# Side-chain recognition between a minibinder and a thioesterase

The target was a thioesterase from Alphaproteobacteria.

Target sequence: MTTQPTQGHDGPYPTPIVVTGRSVLPEWIDYNGHMNVAYYGLAFDNAIDQMFDDHIGNGEAYVRAAAQGMFVLQSNMQFLQELRLGQVFSVSFQLIDHDTKRLHFWSEILLDGQVCATQEVLAMHVDLTTKRSAVFPDWLQRRLARLQADHATLARPERLGAKLGIRRGRAPS

Starting minibinder sequence: MSEKVSRLLSAYPGLTLKENFELAQNILKENGLEYDYVIVARMDGDKAVAVLISREEWERENS

Structure prediction before any mutation:
Amino acid sequence: MTTQPTQGHDGPYPTPIVVTGRSVLPEWIDYNGHMNVAYYGLAFDNAIDQMFDDHIGNGEAYVRAAAQGMFVLQSNMQFLQELRLGQVFSVSFQLIDHDTKRLHFWSEILLDGQVCATQEVLAMHVDLTTKRSAVFPDWLQRRLARLQADHATLARPERLGAKLGIRRGRAPS
Amino acid sequence: MSEKVSRLLSAYPGLTLKENFELAQNILKENGLEYDYVIVARMDGDKAVAVLISREEWERENS
Repeated sequence: MTTQPTQGHDGPYPTPIVVTGRSVLPEWIDYNGHMNVAYYGLAFDNAIDQMFDDHIGNGEAYVRAAAQGMFVLQSNMQFLQELRLGQVFSVSFQLIDHDTKRLHFWSEILLDGQVCATQEVLAMHVDLTTKRSAVFPDWLQRRLARLQADHATLARPERLGAKLGIRRGRAPS
Repeated sequence: MSEKVSRLLSAYPGLTLKENFELAQNILKENGLEYDYVIVARMDGDKAVAVLISREEWERENS
């Protein structure tokens, strides 16, 4: 049974969606006083789950109510500026694309207007009861279409599609 | 610090590691992605979870 939404809204969506007021926690700090790289993923995940619940309706509450959720196919992060204990940061979310089963989105951790980290995600919609990929329910499909239209007014992120690799003595031109 | 891209957690509290692997396998088979991704176990805190990584990334890590 496709569910009706219990969270989020039908738009218009903030462009981009931003979660503010996030703090770097003591348990995230290594012995050097810098945020451990492993906790950047947690910082992104927590904020993305909140904005999924608050705006789109496909977050933790959706998982509990419908046994459907998102499963990551690929994720790329870049670490640009370190975060330190007690700093307050924001996380932005930009939907790049979607189809009947997948989301492609871009997120940034921001401190005072500076991009500290980026995350690019490709994720598949899944049914946790059947353990299979599943098309989005109609209400979610409509919200994603609206979200993508709203976010199409944003500039394409500079680092979108960045590939990992060692740049060797190429002649740049 | 690490050049490798982290992944979002695919750890659902109601799934065992075996169920996570089943889900990942079904995703790959049903969508024709078996040649694009490899299923690996990673630690998420104290818990092992099944995640997908690109075959390109797998080959770099295991070359």

All structures and outcomes described here were computed, and none was confirmed by experiment.

## The first helix and its surroundings

The first variant combined L23I and L52Y. Binder Leu23 had rested against the target's Phe71, Val126, Lys131 and Arg132, and binder Leu52 against Phe71 and Leu73. Compared with the starting design, the pair produced looser predicted binding, and no reliable pose emerged. Either a branch closer to the backbone or a bulky phenol could have disturbed the packing around target Phe71.

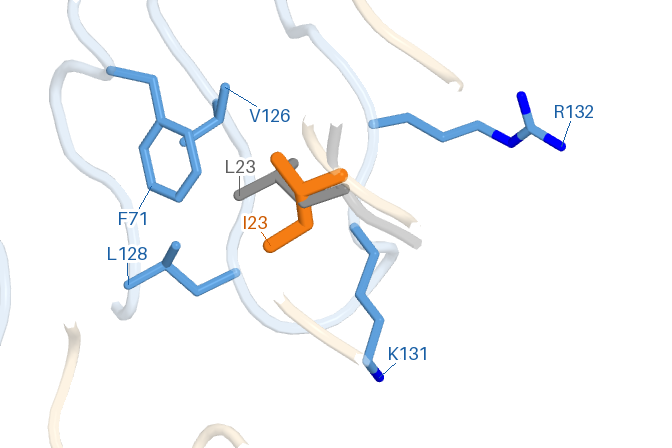
L23I beside target Phe71, Val126, Lys131 and Arg132, with the old side chain gray, the new one orange and target residues blue. Here and below, any dashes link polar atoms that lie close in one sampled model; the discussion ignores those that don't recur across predictions.

L15E and A24G changed a binder leucine that grazed target Leu128 and Lys131, and an alanine that lay on target Phe71. The short version: likely worse binding. The binder could not be placed with confidence. A charge near nonpolar surface or a helix loosened by glycine might have been responsible.

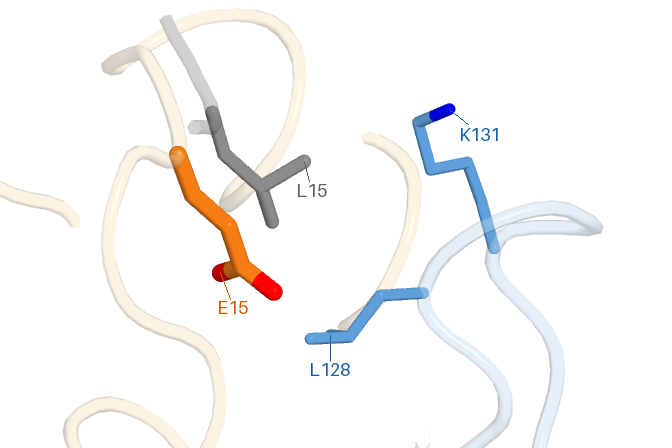
L15E near target Leu128 and Lys131, with the variant laid onto the earlier design's pose.

E22Q neutralized binder Glu22, which leaned on target Lys131. One would expect this variant to bind more weakly than the starting design. Its pose was uncertain, and although lost attraction to the lysine was plausible, Glu22 had shown no salt bridge.

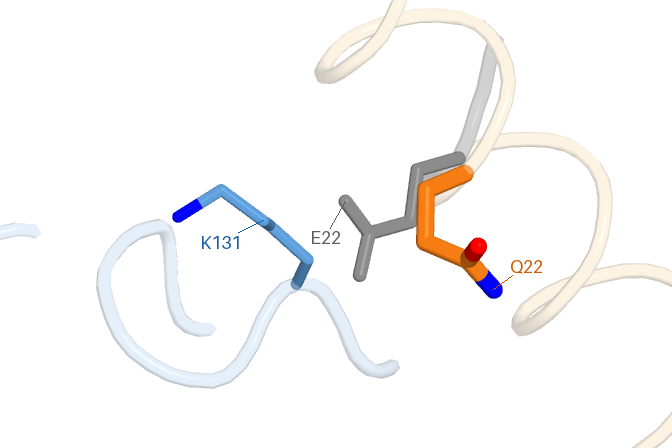
E22Q next to target Lys131.

## The loop and strand at positions 7 to 12

L8N, Y12F and L17E came together. Binder Leu8 had touched target Asp45 and Val72, while Tyr12 met target Val63 and Leu128 and hydrogen-bonded to the Met70 backbone. Binder Leu17 had no steady contact. With these changes adopted, the target was predicted to be held more tightly, and the variant became the best design so far.

Phe12 gave up the hydrogen bond but added target Gly69 and Val126 to its neighbors. Asn8 only brushed Asp45, and Glu17 stayed clear of the target. Binder Leu9 and Leu15 settled against target Val72 and Leu128, respectively. Better nonpolar packing may have driven the gain, though no single change could be credited.

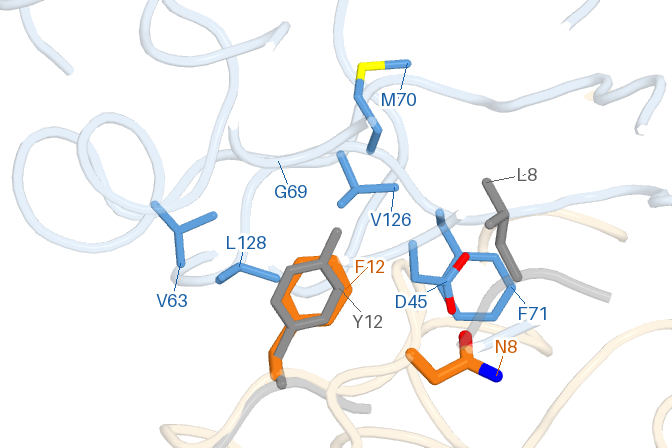
Y12F and L8N among target Asp45, Val63, Gly69, Met70, Val126 and Leu128.

R7K shortened binder Arg7, which formed a salt bridge with target Asp49. Against the best design so far, it produced looser predicted binding. Lys7 kept that bridge, added one to target Glu60 and touched Asp45, so the contacts did not explain the loss. Arginine stayed.

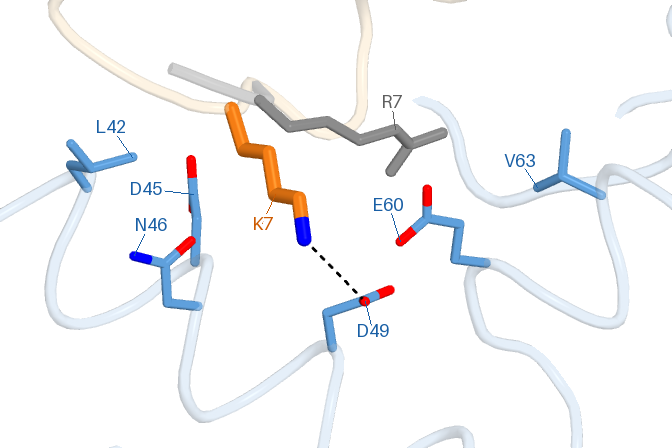
R7K near target Asp45, Asp49 and Glu60.

## The nonpolar patch around target Phe71

L52A trimmed the binder leucine that covered target Phe71 and Leu73. In short, binding was likely much worse, and no dependable pose remained. Because this change came alone, it showed that position 52 mattered, probably because a methyl group could not span the two nonpolar side chains.

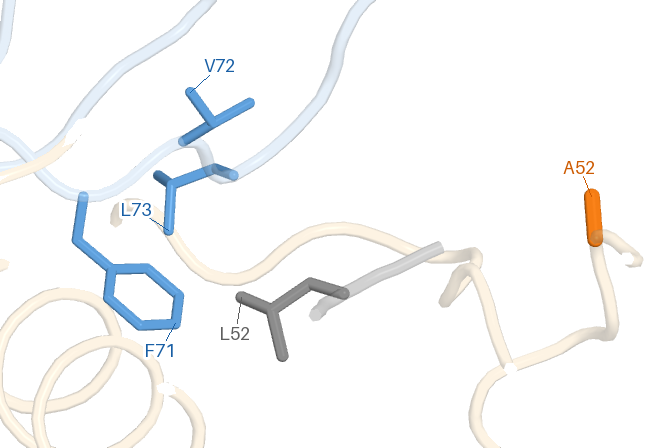
L52A by target Phe71 and Leu73, with the variant laid onto the earlier design's pose.

The next variant joined E3D, F12Q and L52M. Binder Glu3 had touched target Leu25, Phe12 had sat among target Val63, Gly69, Val126 and Leu128, and Leu52 had covered Phe71 and Leu73. One would expect far weaker binding than with the best design so far. The complex was poorly defined. A polar amide in the ring's nonpolar site was a reasonable suspect, but either companion could have contributed.

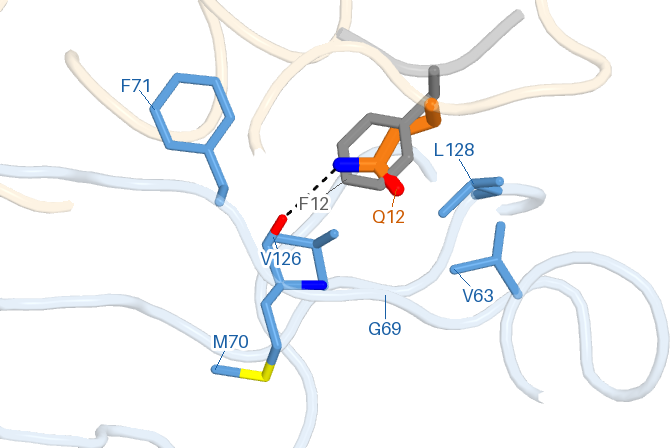
F12Q among target Val63, Gly69, Val126 and Leu128.

F12Y, L52M and S54K altered the same ring and leucine, along with binder Ser54, which skimmed target Gln74. Should these be adopted, the target would be expected to be held far more weakly. The model found no convincing placement. Tyrosine had been accommodated in the starting design, so its hydroxyl alone seemed an incomplete explanation; the flexible methionine or the added lysine may also have mattered.

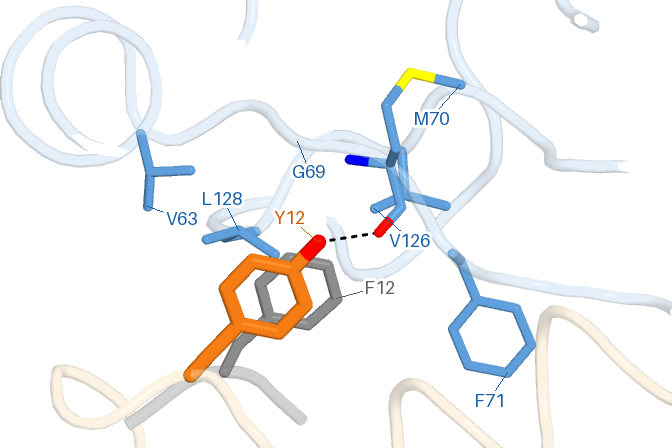
F12Y near target Val63, Gly69, Met70, Val126 and Leu128.

E3D was also paired with I27R. Binder Glu3 lay against target Leu25, and Ile27 against target Phe71, Met124 and Val126. Relative to the best design so far, the pair produced much looser predicted binding and an unresolved pose. Forcing a long, charged arginine among hydrophobic side chains was the likelier cause, although it was not isolated.

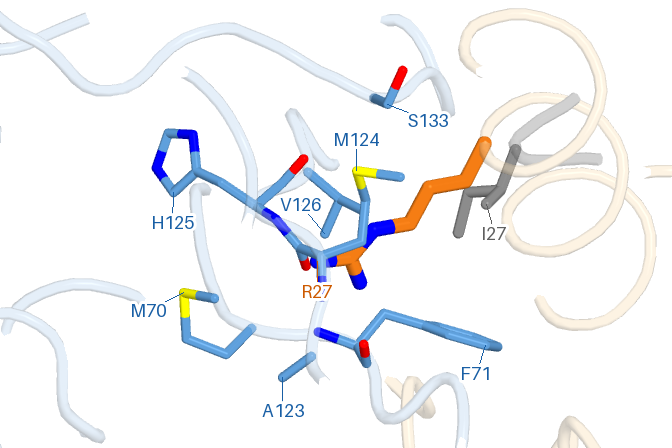
I27R near target Phe71, Met124 and Val126, with the variant laid onto the earlier design's pose.

## The helix along target Lys131 to Ser133

E19Q removed the charge from binder Glu19, which lay along target Lys131 and formed a salt bridge with it. The verdict in brief: likely worse binding. Gln19 still touched the lysine but lost the bridge, and binder Asn31 lost its hydrogen bond to target Lys101. The charge pairing apparently contributed something that shape alone could not.

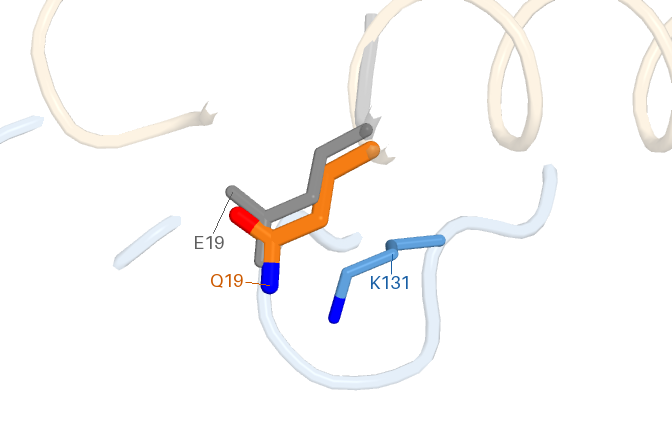
E19Q beside target Lys131.

L15A, L23Y and R60M were tested together. Binder Leu15 had rested on target Leu128, Leu23 on target Phe71, Val126, Lys131 and Arg132, and Arg60 had only just reached target Leu164. One would expect this variant to bind far more weakly than the best design so far. No trustworthy arrangement was found. Tyrosine may have crowded the site at position 23, while alanine may have left Leu128 uncovered.

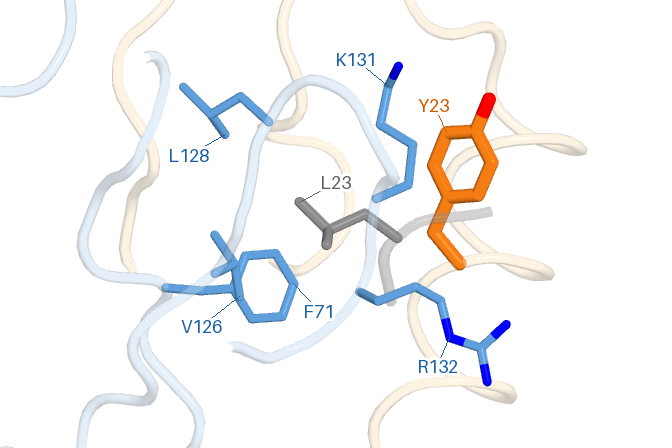
L23Y among target Phe71, Val126, Lys131 and Arg132.

N31L replaced binder Asn31, which hydrogen-bonded to target Lys101 and Ser133 while touching Met124. With leucine there, the target was predicted to be held far more weakly, and the pose became uncertain. Leucine is close to asparagine in size but has no side-chain hydrogen-bonding groups, which suggested that this edge of the patch needed polarity.

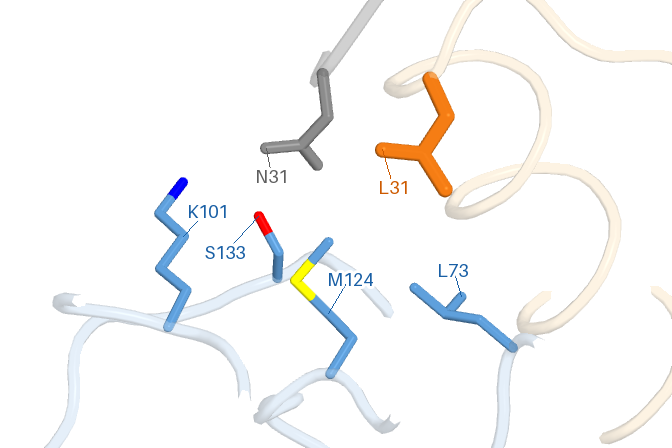
N31L near target Lys101, Met124 and Ser133.

N20V changed binder Asn20, a helix residue in only glancing contact with target Phe71. Compared with the best design so far, it produced much tighter predicted binding and was carried forward.

Val20 itself made no steady contact, but the pose shifted. Binder Asn8 gained hydrogen bonds to the backbone and side chain of target Ser75, and Phe12 moved onto target Met70 and off Val63. Binder Arg7 lost its bridge to target Asp49, and Leu9 left target Val72. The benefit appeared indirect, perhaps arising from altered packing within the binder.

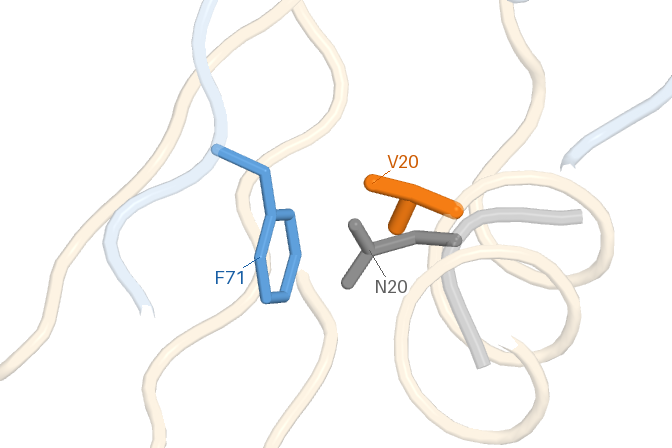
N20V near target Phe71.

## The target strand from Gly69 to Ser75

S10D and L52F came next. Binder Ser10 had touched target Phe71 and hydrogen-bonded to the Val72 backbone, and Leu52 had covered Phe71 and Leu73. The short version: likely much worse binding. Asp10 kept the hydrogen bond and also touched Val72, whereas Phe52 reached only Phe71. Binder Asn8 lost its bond to the side chain of target Ser75, and Phe12 left target Gly69. A charge beside nonpolar residues or an ill-fitting ring could have unsettled the neighboring contacts.

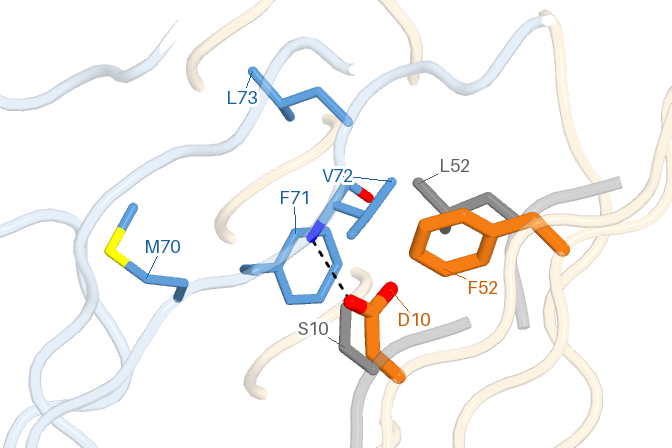
S10D and L52F along target Phe71, Val72 and Leu73.

F12H and A50W changed the binder ring that lay among target Gly69, Met70, Phe71, Val126 and Leu128, and an alanine at the fringe of Phe71. One would expect far weaker binding than with the best design so far. The binder's position could not be settled. Histidine may have been too polar for that site, or tryptophan too large for the space at position 50.

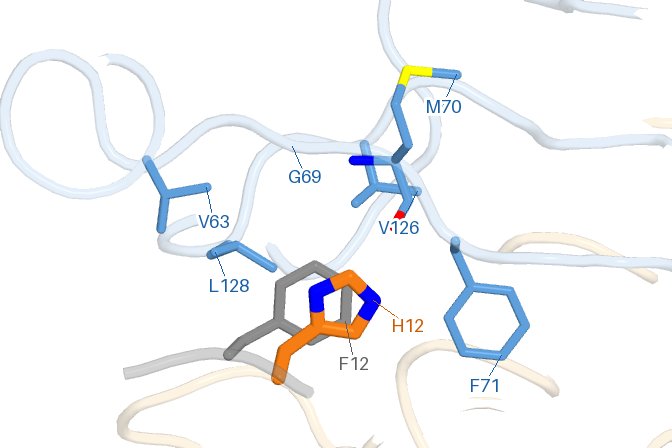
F12H among target Gly69, Met70, Phe71, Val126 and Leu128.

N8K was combined with S10P. Binder Asn8 had touched target Val72 and Gln74 and hydrogen-bonded to Ser75 and the Leu73 backbone, while Ser10 met target Phe71 and bonded to the Val72 backbone. Should both be adopted, the target would be expected to be held far more weakly.

Lys8 turned to target Leu42 and Asp45, and Pro10 touched only Met70. Binder Phe12 lost target Gly69 and Met70, and binder Asp46 lost a salt bridge to target Arg64, despite new contacts from binder Arg7 and Leu9. Proline lacks a backbone NH and may have broken the alignment of the strands, though the lysine could share the blame.

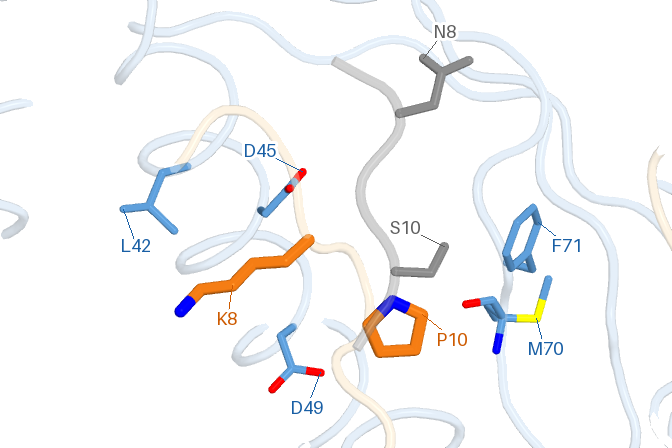
N8K and S10P near target Leu42, Asp45, Met70 and Phe71, with the old binder laid onto the new pose.

N8P and E22R replaced that same hydrogen-bonding asparagine and the binder glutamate resting on target Lys131. Against the best design so far, the pair produced tighter predicted binding, and both changes were kept. Pro8 fitted against target Val72, Leu73 and Gln74 without the former hydrogen bonds, and Arg22 scarcely reached Lys131.

A stiffer loop with snug packing may have outweighed the lost bonds, but the two changes were not separated. Acceptance of arginine also argued against a simple need for negative charge at position 22.

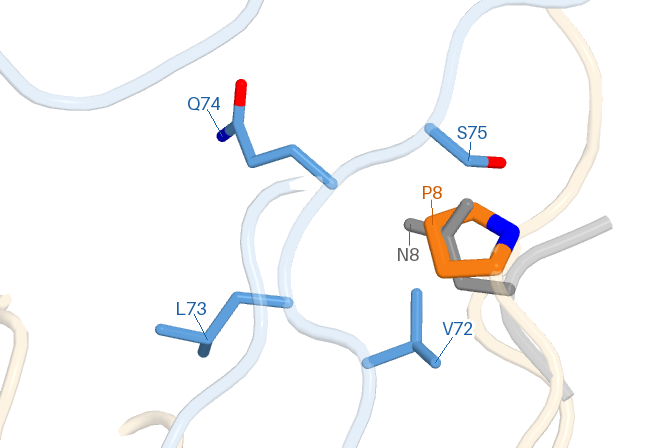
N8P against target Val72, Leu73, Gln74 and Ser75.

## The central patch and its rim

F12N, L23I and A50P changed three binder residues around target Phe71. Phe12 also met target Gly69, Met70, Val126 and Leu128, Leu23 also met Val126 and Lys131, and Ala50 made only light contact. In brief, binding was likely much worse, with no credible pose. Lost aromatic surface, altered branching and a proline within a strand were all plausible causes.

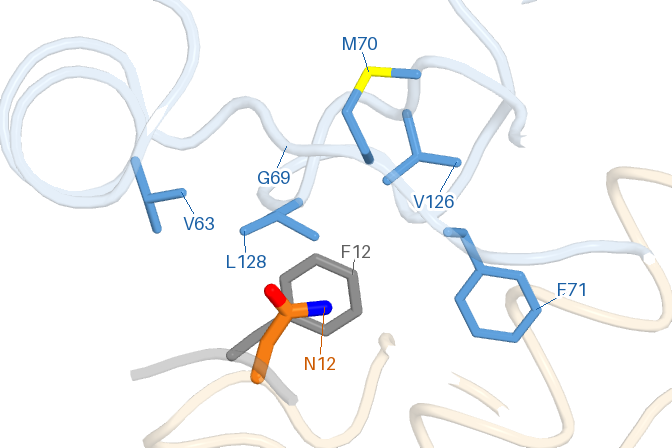
F12N among target Gly69, Met70, Phe71, Val126 and Leu128.

S6A, N26R and Y37L were made together. Binder Ser6 had hydrogen-bonded to target Ser75, Asn26 had bonded to target Arg132 and the Lys131 backbone, and Tyr37 had brushed target Leu73, Gln74 and Leu164. One would expect this variant to bind far more weakly than the best design so far. Its placement was doubtful. Alanine removed a hydrogen-bonding group, and arginine brought positive charge to an already basic stretch, so either could have contributed.

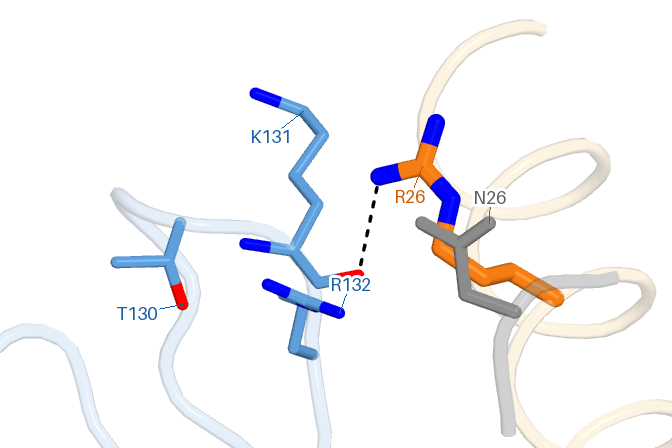
N26R beside target Lys131 and Arg132.

## What the target favored

The best design overall was the N8P and E22R variant, which also carried Y12F, L17E and N20V. It had a confidently modelled interface and was predicted to bind far better than the starting design.

Final sequence: MSEKVSRPLSAFPGLTEKEVFRLAQNILKENGLEYDYVIVARMDGDKAVAVLISREEWERENS

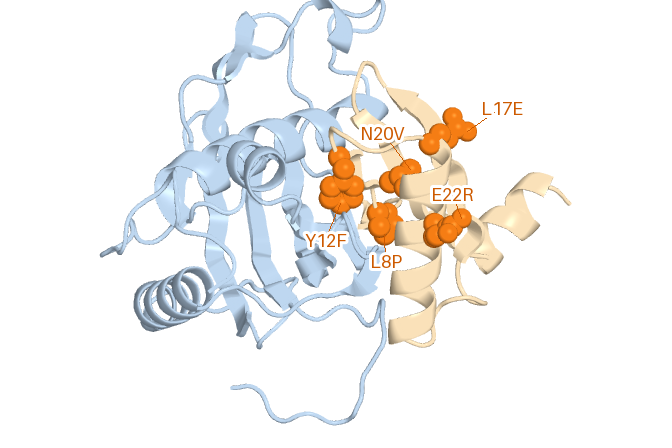
The final complex, with the target pale blue, the binder pale orange and side chains that differ from the start shown as orange spheres.

The predictions favored nonpolar cover over target Phe71, Leu73, Val126 and Leu128, supplied by an aromatic ring at binder position 12, leucines at 15, 23 and 52, and isoleucine at 27. Along the target strand, they favored Pro8 in the loop and a small Ser10 bonded to the Val72 backbone. At the rim, they favored binder Glu19 near target Lys131 and polar side chains at 26, 30 and 31, with Asn26 and Glu30 bonding to the stretch from Lys131 to Ser133. Valine at binder position 20 gave the clearest single gain without a steady contact of its own.

The clearest changes to avoid were shrinking Leu52, making Asn31 hydrophobic, replacing Glu19 or Glu22 with glutamine, and exchanging Arg7 for lysine. On evidence from combined changes only, the predictions also disfavored polar replacements for Phe12, charge at 27, bulky rings at 23, 50 or 52, and proline within the binder's strands.